# Side-chain changes in a minibinder for a PTS EIIA type-2 domain-containing protein

The starting design is a 94-residue minibinder that rests helices and strands against its target, a PTS EIIA type-2 domain-containing protein from Rossellomorea marisflavi.

Target sequence: MLLSPELIFLEQEFKTKEDIMNFIGDVSVKFNITDNKEALVRDLWQREKEYSTGLSESVALPHTKSDAVMEARICFIRLRNEVDWDSLDGKDVKYVFGILMPSSNLENLHLKVIASLATNLLEDEFKEKLESLETAEELYQYFTNQIGA

Starting binder sequence: QELTEEEFREKFKELIKLLFDNVDEFVEKYRDEVQEALSEKLGEEVDVDDYEQEPLFFAPAPEPNRAIVFMFARDKNDPNGEEKNYGFALDLKV

In silico complex, binder last:
């Protein structure tokens, strides 16, 4: 169960990429994804230094495989305001998928879900739904149908 | 020659399936790219065959006909060692 409605956050306001990374850390403690926010946030930043996870179409995918993660989870954040992510296309980010995976072996199901998310990011309709769906429950149902999470 | 949108989608789907179903075959197909990226990450020339690879993510890039691959690598000779994450770009043109 990579996704849940409680990990979908709408109309969020943050000033910086760092604030959003810290928010992912705070949420991860609150929902028992980690017991070590500092380690998790450090591991997110370590990955981010390789290539910006701000890829295109105002979407960022901060992600890590970390000893700090106790359970594989995806969180989704729709921002009220766009935030600079050093994105590869030079555009600011409005949609953030936080992808949090434990260092232990990944099951084939988790890999298939992540591959499905990547495939859906090719589709214009998927990207349109990120903005147009109005509630966390609507987004949760849509993601479950499209990604199988 | 640039790929059409449909050609890109087909190629992208083929490569993501290969990456996640058979990472060793993917690494062999893109050995030079993996070698260069992993050596850069580690700050020294390395032999790809000394590393066990695991896919993390595969995503379209902003440039036409390009994708970005994210991987983990672990030194086969140091099974308690730290996994290293890295990434590289692929050009999907024929």
């Amino acid at each position: 169960m990579l996704l849940s409605p409680e990990l979908i956050f709408l109309e969020q306001e943050f000033k910086t990429k760092e604030d959003i990374m810290n928010f992912i850390g705070d949420v991860s403690v609150k929902f028992n994804i980690t017991d070590n926010k500092e380690a998790l946030v450090r591991d997110l930043w370590q990955r981010e230094k390789e290539y910006s996870t701000g890829l295109s179409e105002s979407v960022a995918l901060p992600h890590t495989k970390s000893d700090a993660v106790m359970e594989a989870r995806i969180c989704f954040i729709r921002l009220r305001n766009e935030v600079d992510w050093d994105s590869l296309d030079g555009k600011d980010v409005k949609y953030v998928f936080g992808i949090l995976m434990p260092s232990s072996n990944l099951e084939n199901l988790h890999l298939k879900v992540i591959a499905s998310l990547a495939t859906n990011l090719l589709e214009d309709e998927f990207k349109e739904k990120l903005e147009s769906l109005e509630t966390a429950e609507e987004l949760y149902q849509y993601f479950t149908n499209q990604i199988g999470a | 020659q640039e790929l059409t949108e449909e050609e890109f989608r087909e190629k992208f789907k083929e490569l993501i399936k290969l990456l996640f179903d058979n990472v060793d075959e993917f690494v062999e197909k893109y050995r030079d790219e993996v070698q260069e990226a992993l050596s850069e990450k580690l700050g020294e020339e390395v032999d790809v065959d000394d590393y066990e690879q695991e896919p993390l993510f595969f995503a379209p890039a902003p440039e036409p006909n390009r994708a970005i691959v994210f991987m983990f690598a672990r030194d086969k000779n140091d099974p308690n060692g730290e996994e290293k994450n890295y990434g590289f770009a692929l050009d999907l043109k024929v």

The binder's first helix lays F12, K13, I16 and F20 along a helical stretch of the target that includes L111, A115, T119 and L122. Its first strand places L56 against target H63 and F57 among hydrophobic target residues such as L61 and I114. Its second and third strands reach target R47, while binder E54 and E83 form salt bridges with target K65.

All structures and effects on binding here are computational predictions, not measurements. Each trial mutates the best binder so far, called the reference, and is compared with it.

## Trial 1: L56→D

With L56→D in the first strand, predicted binding is stronger. Leucine simply rests against target H63, whereas aspartate hydrogen-bonds to it and forms a salt bridge with target R47. A carboxylate appears to suit these polar neighbours better than a hydrocarbon does. D56 is carried forward.

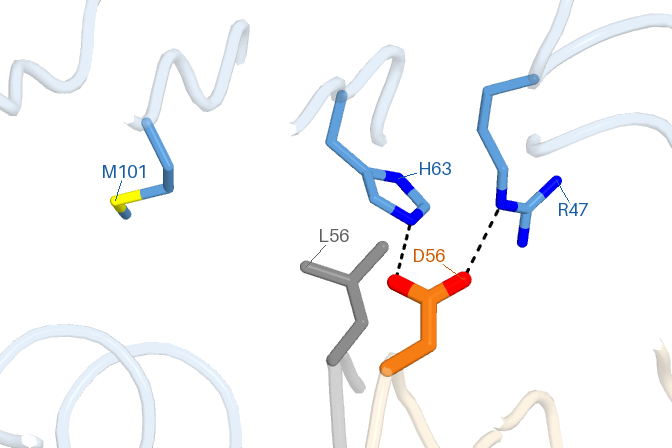
L56→D, with the old side chain in gray, the new one in orange, and target R47, H63 and M101 in blue. The close-ups each come from a single predicted structure, whose polar contacts are dashed; the text follows the consensus of the predictions, so the two can differ.

## Trial 2: E83→I

The loop mutation E83→I leaves computed binding about the same. The salt bridge to target K65 disappears, and isoleucine finds no lasting partner. That ion pair probably contributes little, as is common where water competes for the charges. The reference keeps E83.

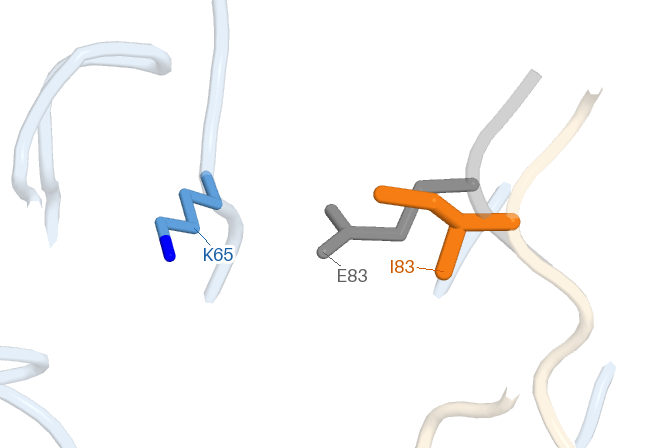
E83→I beside target K65.

## Trial 3: A59→Q

A59→Q, in the first strand, is neither favored nor disfavored by the calculation. Both side chains touch target L55, so the longer, polar glutamine gains no new partner. Alanine stays.

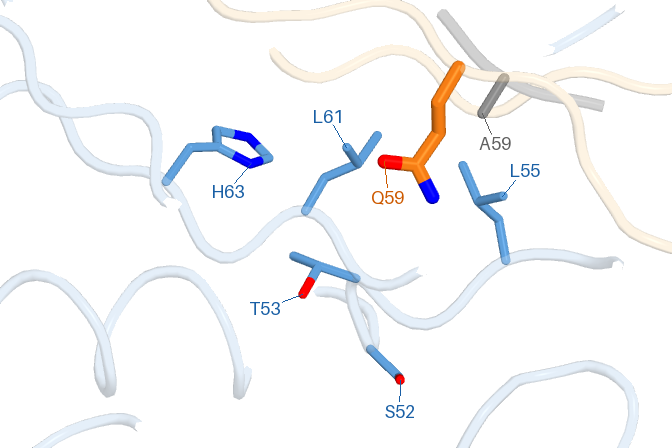
A59→Q with target T53, L55, L61 and H63.

## Trial 4: F57→W and P62→A

Pairing F57→W in the first strand with P62→A in the following loop makes little difference to predicted binding. Tryptophan retains the contacts with target L55, H63 and I114 but loses L61, and alanine gives up proline's contacts with target L88 and D89. The mutations may each be harmless, or their effects may cancel. Neither is kept.

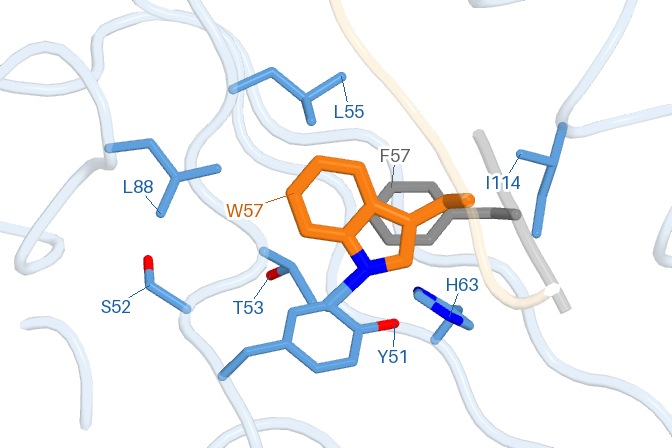
F57→W among target L55, H63 and I114.

## Trial 5: F57→Q and F58→I

When F57→Q and F58→I are made together in the first strand, computed binding goes up sharply. Glutamine gives up the ring's contacts with target H63 and I114, but stays against L55 and L61, reaches T53 and hydrogen-bonds to R47. Binder position 58 only grazes the target with either side chain.

The binder's first helix also gains contacts, K13 with target L122 and I16 with target A118 and T119, while binder P62 loses target D89. Both the hydrogen bond and a better-seated helix may help, although the gain cannot be assigned to either mutation alone. Both enter the reference.

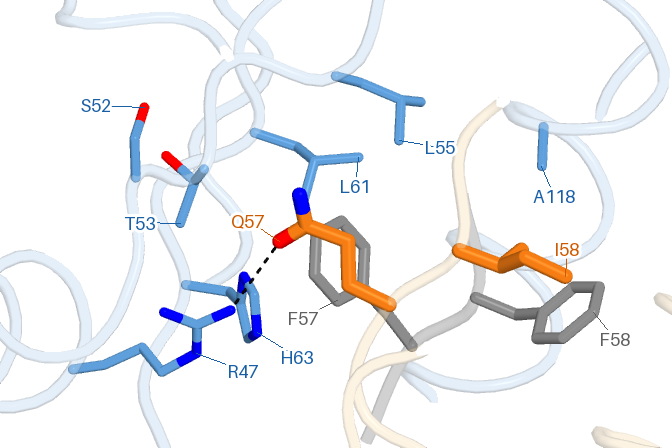
F57→Q and F58→I with target R47, T53, L55, L61 and A118.

## Trial 6: Y86→F

Predicted binding is essentially unchanged by Y86→F in the third strand. Either ring only brushes target Y51, which suggests that the hydroxyl of binder Y86 has little role at the interface. The mutation is set aside.

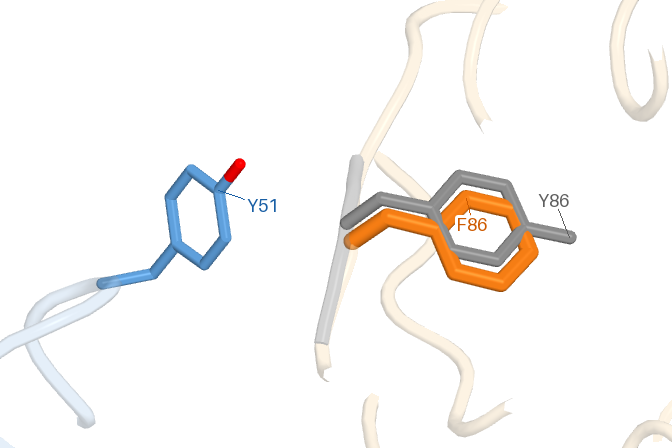
Y86→F near target Y51.

## Trial 7: N85→F

N85→F, also in the third strand, is favored by the calculation. Asparagine touches target E50 and Y51, and phenylalanine keeps both while adding R47. A broad ring plausibly fits well against the tyrosine and the carbon portions of the two charged side chains. F85 joins D56, Q57 and I58 in the reference.

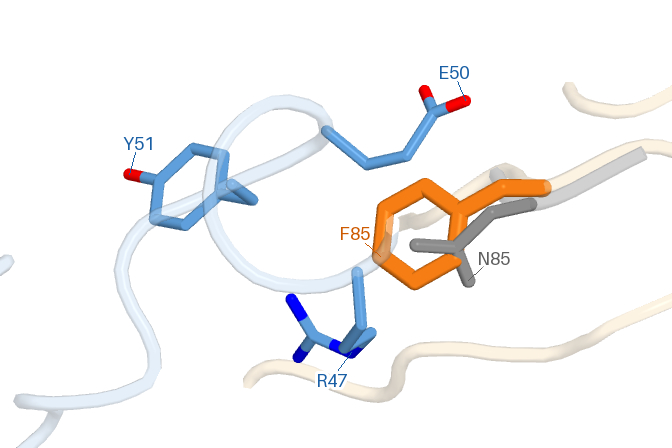
N85→F with target R47, E50 and Y51.

## Trial 8: F85→R

Computed binding goes down with F85→R. Arginine still lies against target R47 and Y51 and makes a salt bridge with E50, but it also brings a positive charge close to R47. Binder F72 loses its contact with that same target arginine. Repulsion and the loss of the ring probably outweigh the new ion pair, and F85 is retained.

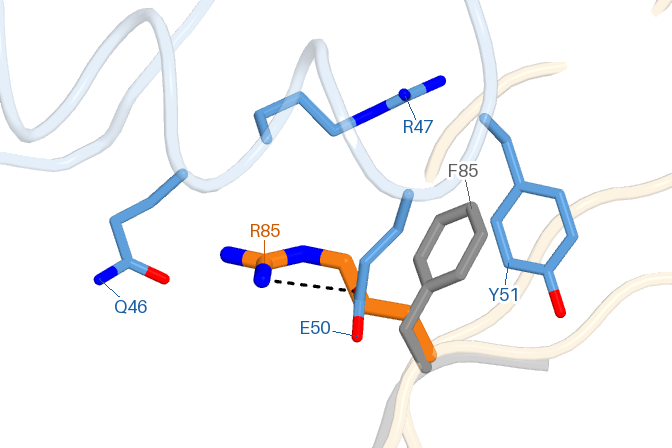
F85→R among target Q46, R47, E50 and Y51.

## Trial 9: D56→E

D56→E lengthens the first-strand acid by one methylene group, and predicted binding is weaker. Glutamate preserves the salt bridge to target R47 and the hydrogen bond to H63, so its own contacts do not explain the result.

Elsewhere, binder K41 and E54 lose their salt bridges to target E50 and K65, and binder Q57 no longer packs against target T53. Accommodating the longer side chain may shift the surrounding interface. The reference keeps aspartate.

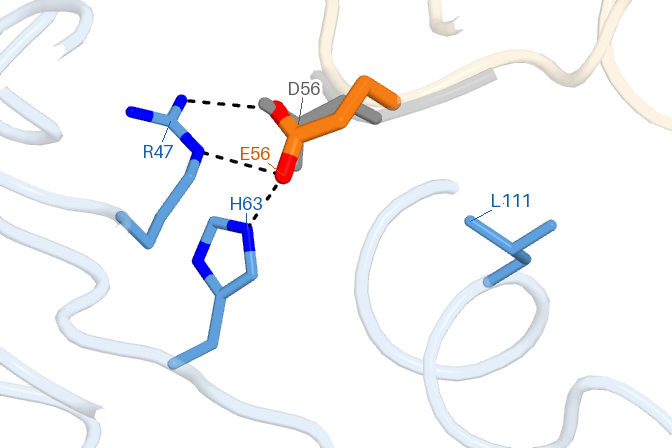
D56→E with target R47, H63 and L111.

## Trial 10: D56→L

D56→L, a return to the starting residue, is strongly disfavored by the calculation. Leucine touches target R47 and H63 but can form neither the salt bridge nor the hydrogen bond. Binder Q57 also loses its packing and backbone hydrogen bond with target T53, and binder F70 loses target L55.

The effect is larger than that of the opposite mutation in trial 1, perhaps because D56 now helps to position Q57 in a shared polar network. D56 stays.

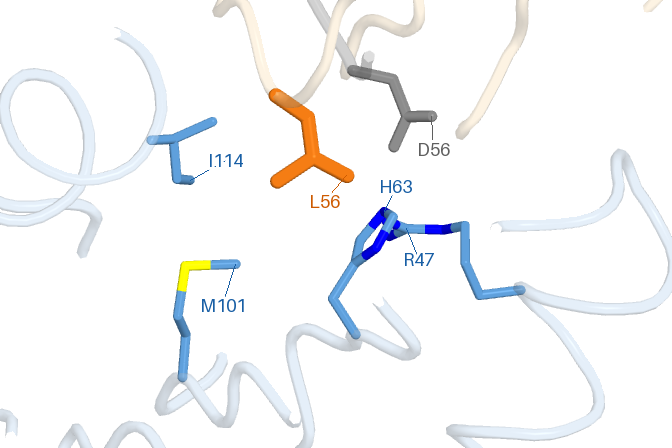
D56→L with target R47, H63, M101 and I114.

## Trial 11: I68→V

Computed binding holds about steady after I68→V in the second strand. Valine is one carbon smaller yet still reaches target L88, so either branched side chain seems sufficient. The reference is unchanged.

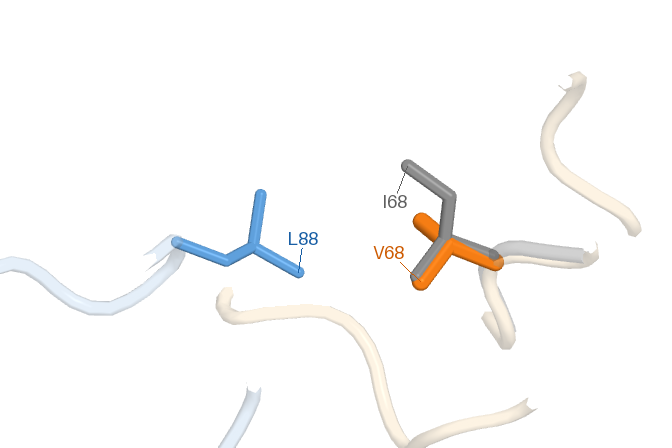
I68→V beside target L88.

## Trial 12: F20→K and Q57→F

Combining F20→K in the first helix with Q57→F in the first strand makes predicted binding much weaker. Binder F20 covers target L111, I114 and A115. Lysine keeps only L111 of these and lies against target K112, another positive residue. At binder position 57, phenylalanine regains target H63 and I114 but sacrifices the hydrogen bonds to R47 and the T53 backbone.

The helix contacts gained in trial 5 also disappear, although others form. Lost hydrophobic packing and lost hydrogen bonds could both matter, and this trial does not separate them. Neither mutation is kept.

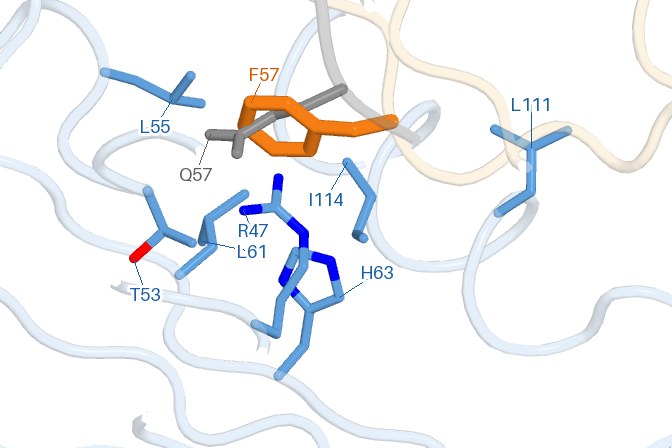
Q57→F among target R47, T53, L55, L61, H63 and I114.

## Trial 13: F20→V

With F20→V alone, computed binding goes down. Like lysine, valine touches target L111 and K112 but misses I114 and A115. The helix contacts rearrange as in trial 12, with binder I16 losing target A118 and T119, even though Q57 is present. Since valine is nonpolar too, the ring's advantage probably lies in its size and reach. F20 remains.

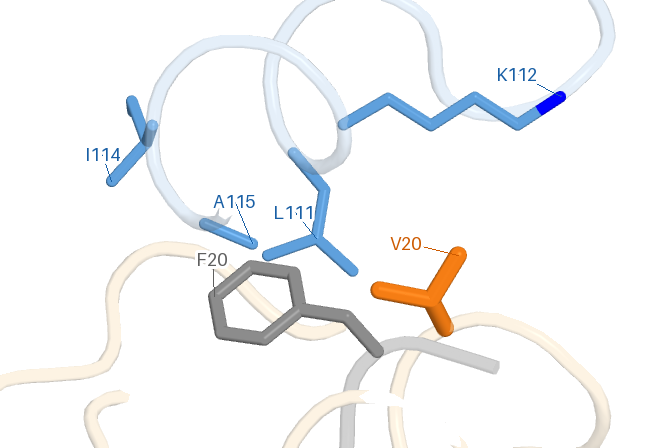
F20→V with target L111, K112, I114 and A115.

## Trial 14: F85→E

The calculation disfavors F85→E in the third strand. Glutamate forms a salt bridge with target R47 and still touches Y51, but loses contact with E50, whose charge it shares. Binder Q57 also loses its hydrogen bond to the backbone of target T53.

Together with trial 8, this suggests that either charge at position 85 meets a like charge on the target, a conflict that a neutral ring avoids. The reference keeps F85.

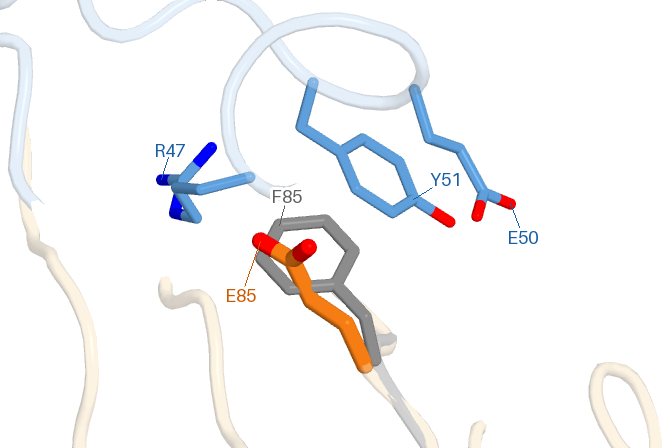
F85→E beside target R47, E50 and Y51.

## Trial 15: A59→G

A59→G has no appreciable effect on predicted binding. Without the methyl group, this first-strand position only skims target L55. As glutamine is also tolerated, the side-chain contact here seems to matter little. The mutation is not carried forward.

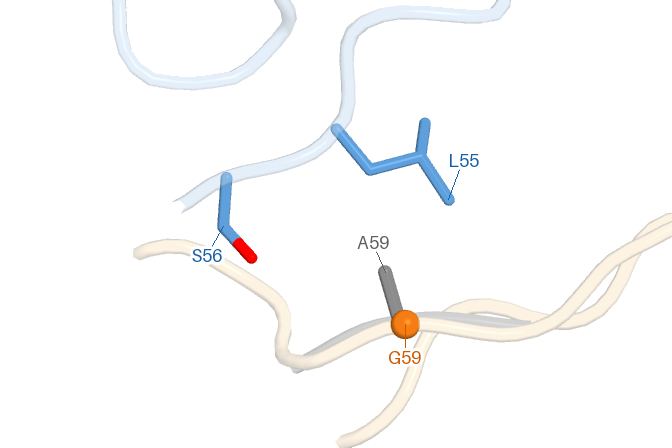
A59→G near target L55 and S56.

## Trial 16: A59→M and F70→R

With A59→M in the first strand and F70→R in the second, computed binding goes down steeply. Methionine keeps target L55 and adds L88. Arginine keeps the ring's contact with target Y51 but loses L55, and binder F72 loses target R47.

The tolerance of position 59 points toward F70→R, which puts a charge by a hydrophobic patch. However, neither mutation is tested alone, and crowding by methionine remains possible. Both are dropped.

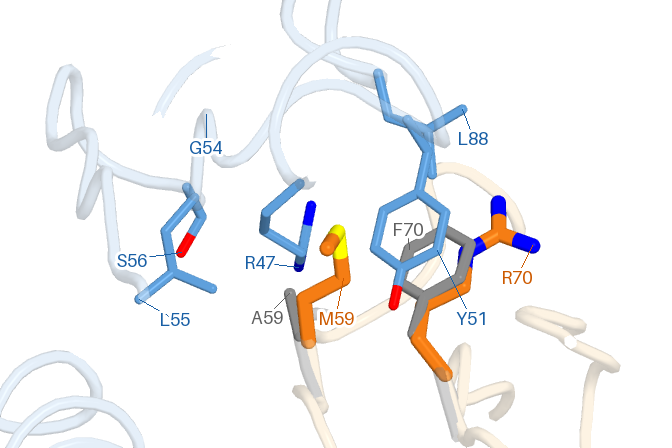
A59→M and F70→R with target R47, Y51, L55 and L88.

## The final design

The best design is the reference established in trial 7, carrying L56→D, F57→Q, F58→I and N85→F. Its predicted binding is much stronger than that of the starting design, and its interface is modelled with confidence.

Final binder sequence: QELTEEEFREKFKELIKLLFDNVDEFVEKYRDEVQEALSEKLGEEVDVDDYEQEPDQIAPAPEPNRAIVFMFARDKNDPNGEEKFYGFALDLKV

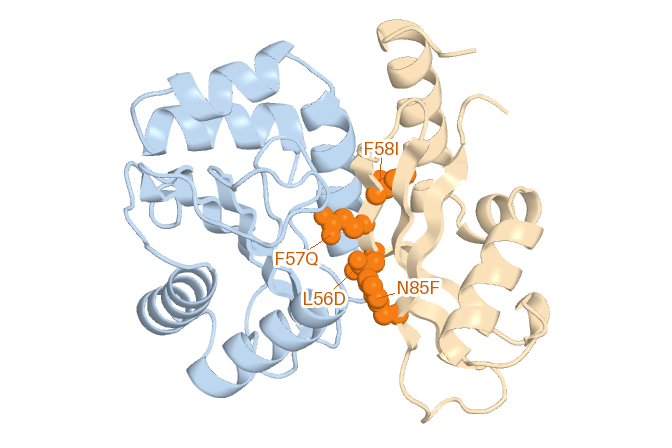
The whole final complex, with the target in pale blue, the binder in pale orange and the side chains that differ from the start as orange spheres.

## What this target wants from a binder

The predictions favor a binder that surrounds target R47 with both polar and aromatic partners. At binder position 56 they prefer a short acid that links target R47 and H63. They favor glutamine at 57, hydrogen-bonded to target R47 and the T53 backbone, together with isoleucine at 58, although the separate contributions are unknown. At 85 they prefer a neutral aromatic ring across target R47, E50 and Y51.

Hydrophobic packing completes the modelled interface. A large nonpolar side chain is favored at binder position 20, where it covers target L111, I114 and A115. Phenylalanine at 70, against target Y51 and L55, is probably worth keeping as well. Binder positions 59, 68, 83 and 86 tolerate the single mutations tried.

The calculations argue against a longer acid or a leucine at 56, either charge at 85, and a small side chain at 20. They also strongly disfavor K20 paired with F57, and M59 paired with R70. An added salt bridge does not ensure stronger predicted binding, so each new charge should be weighed against its other neighbours and the packing it replaces.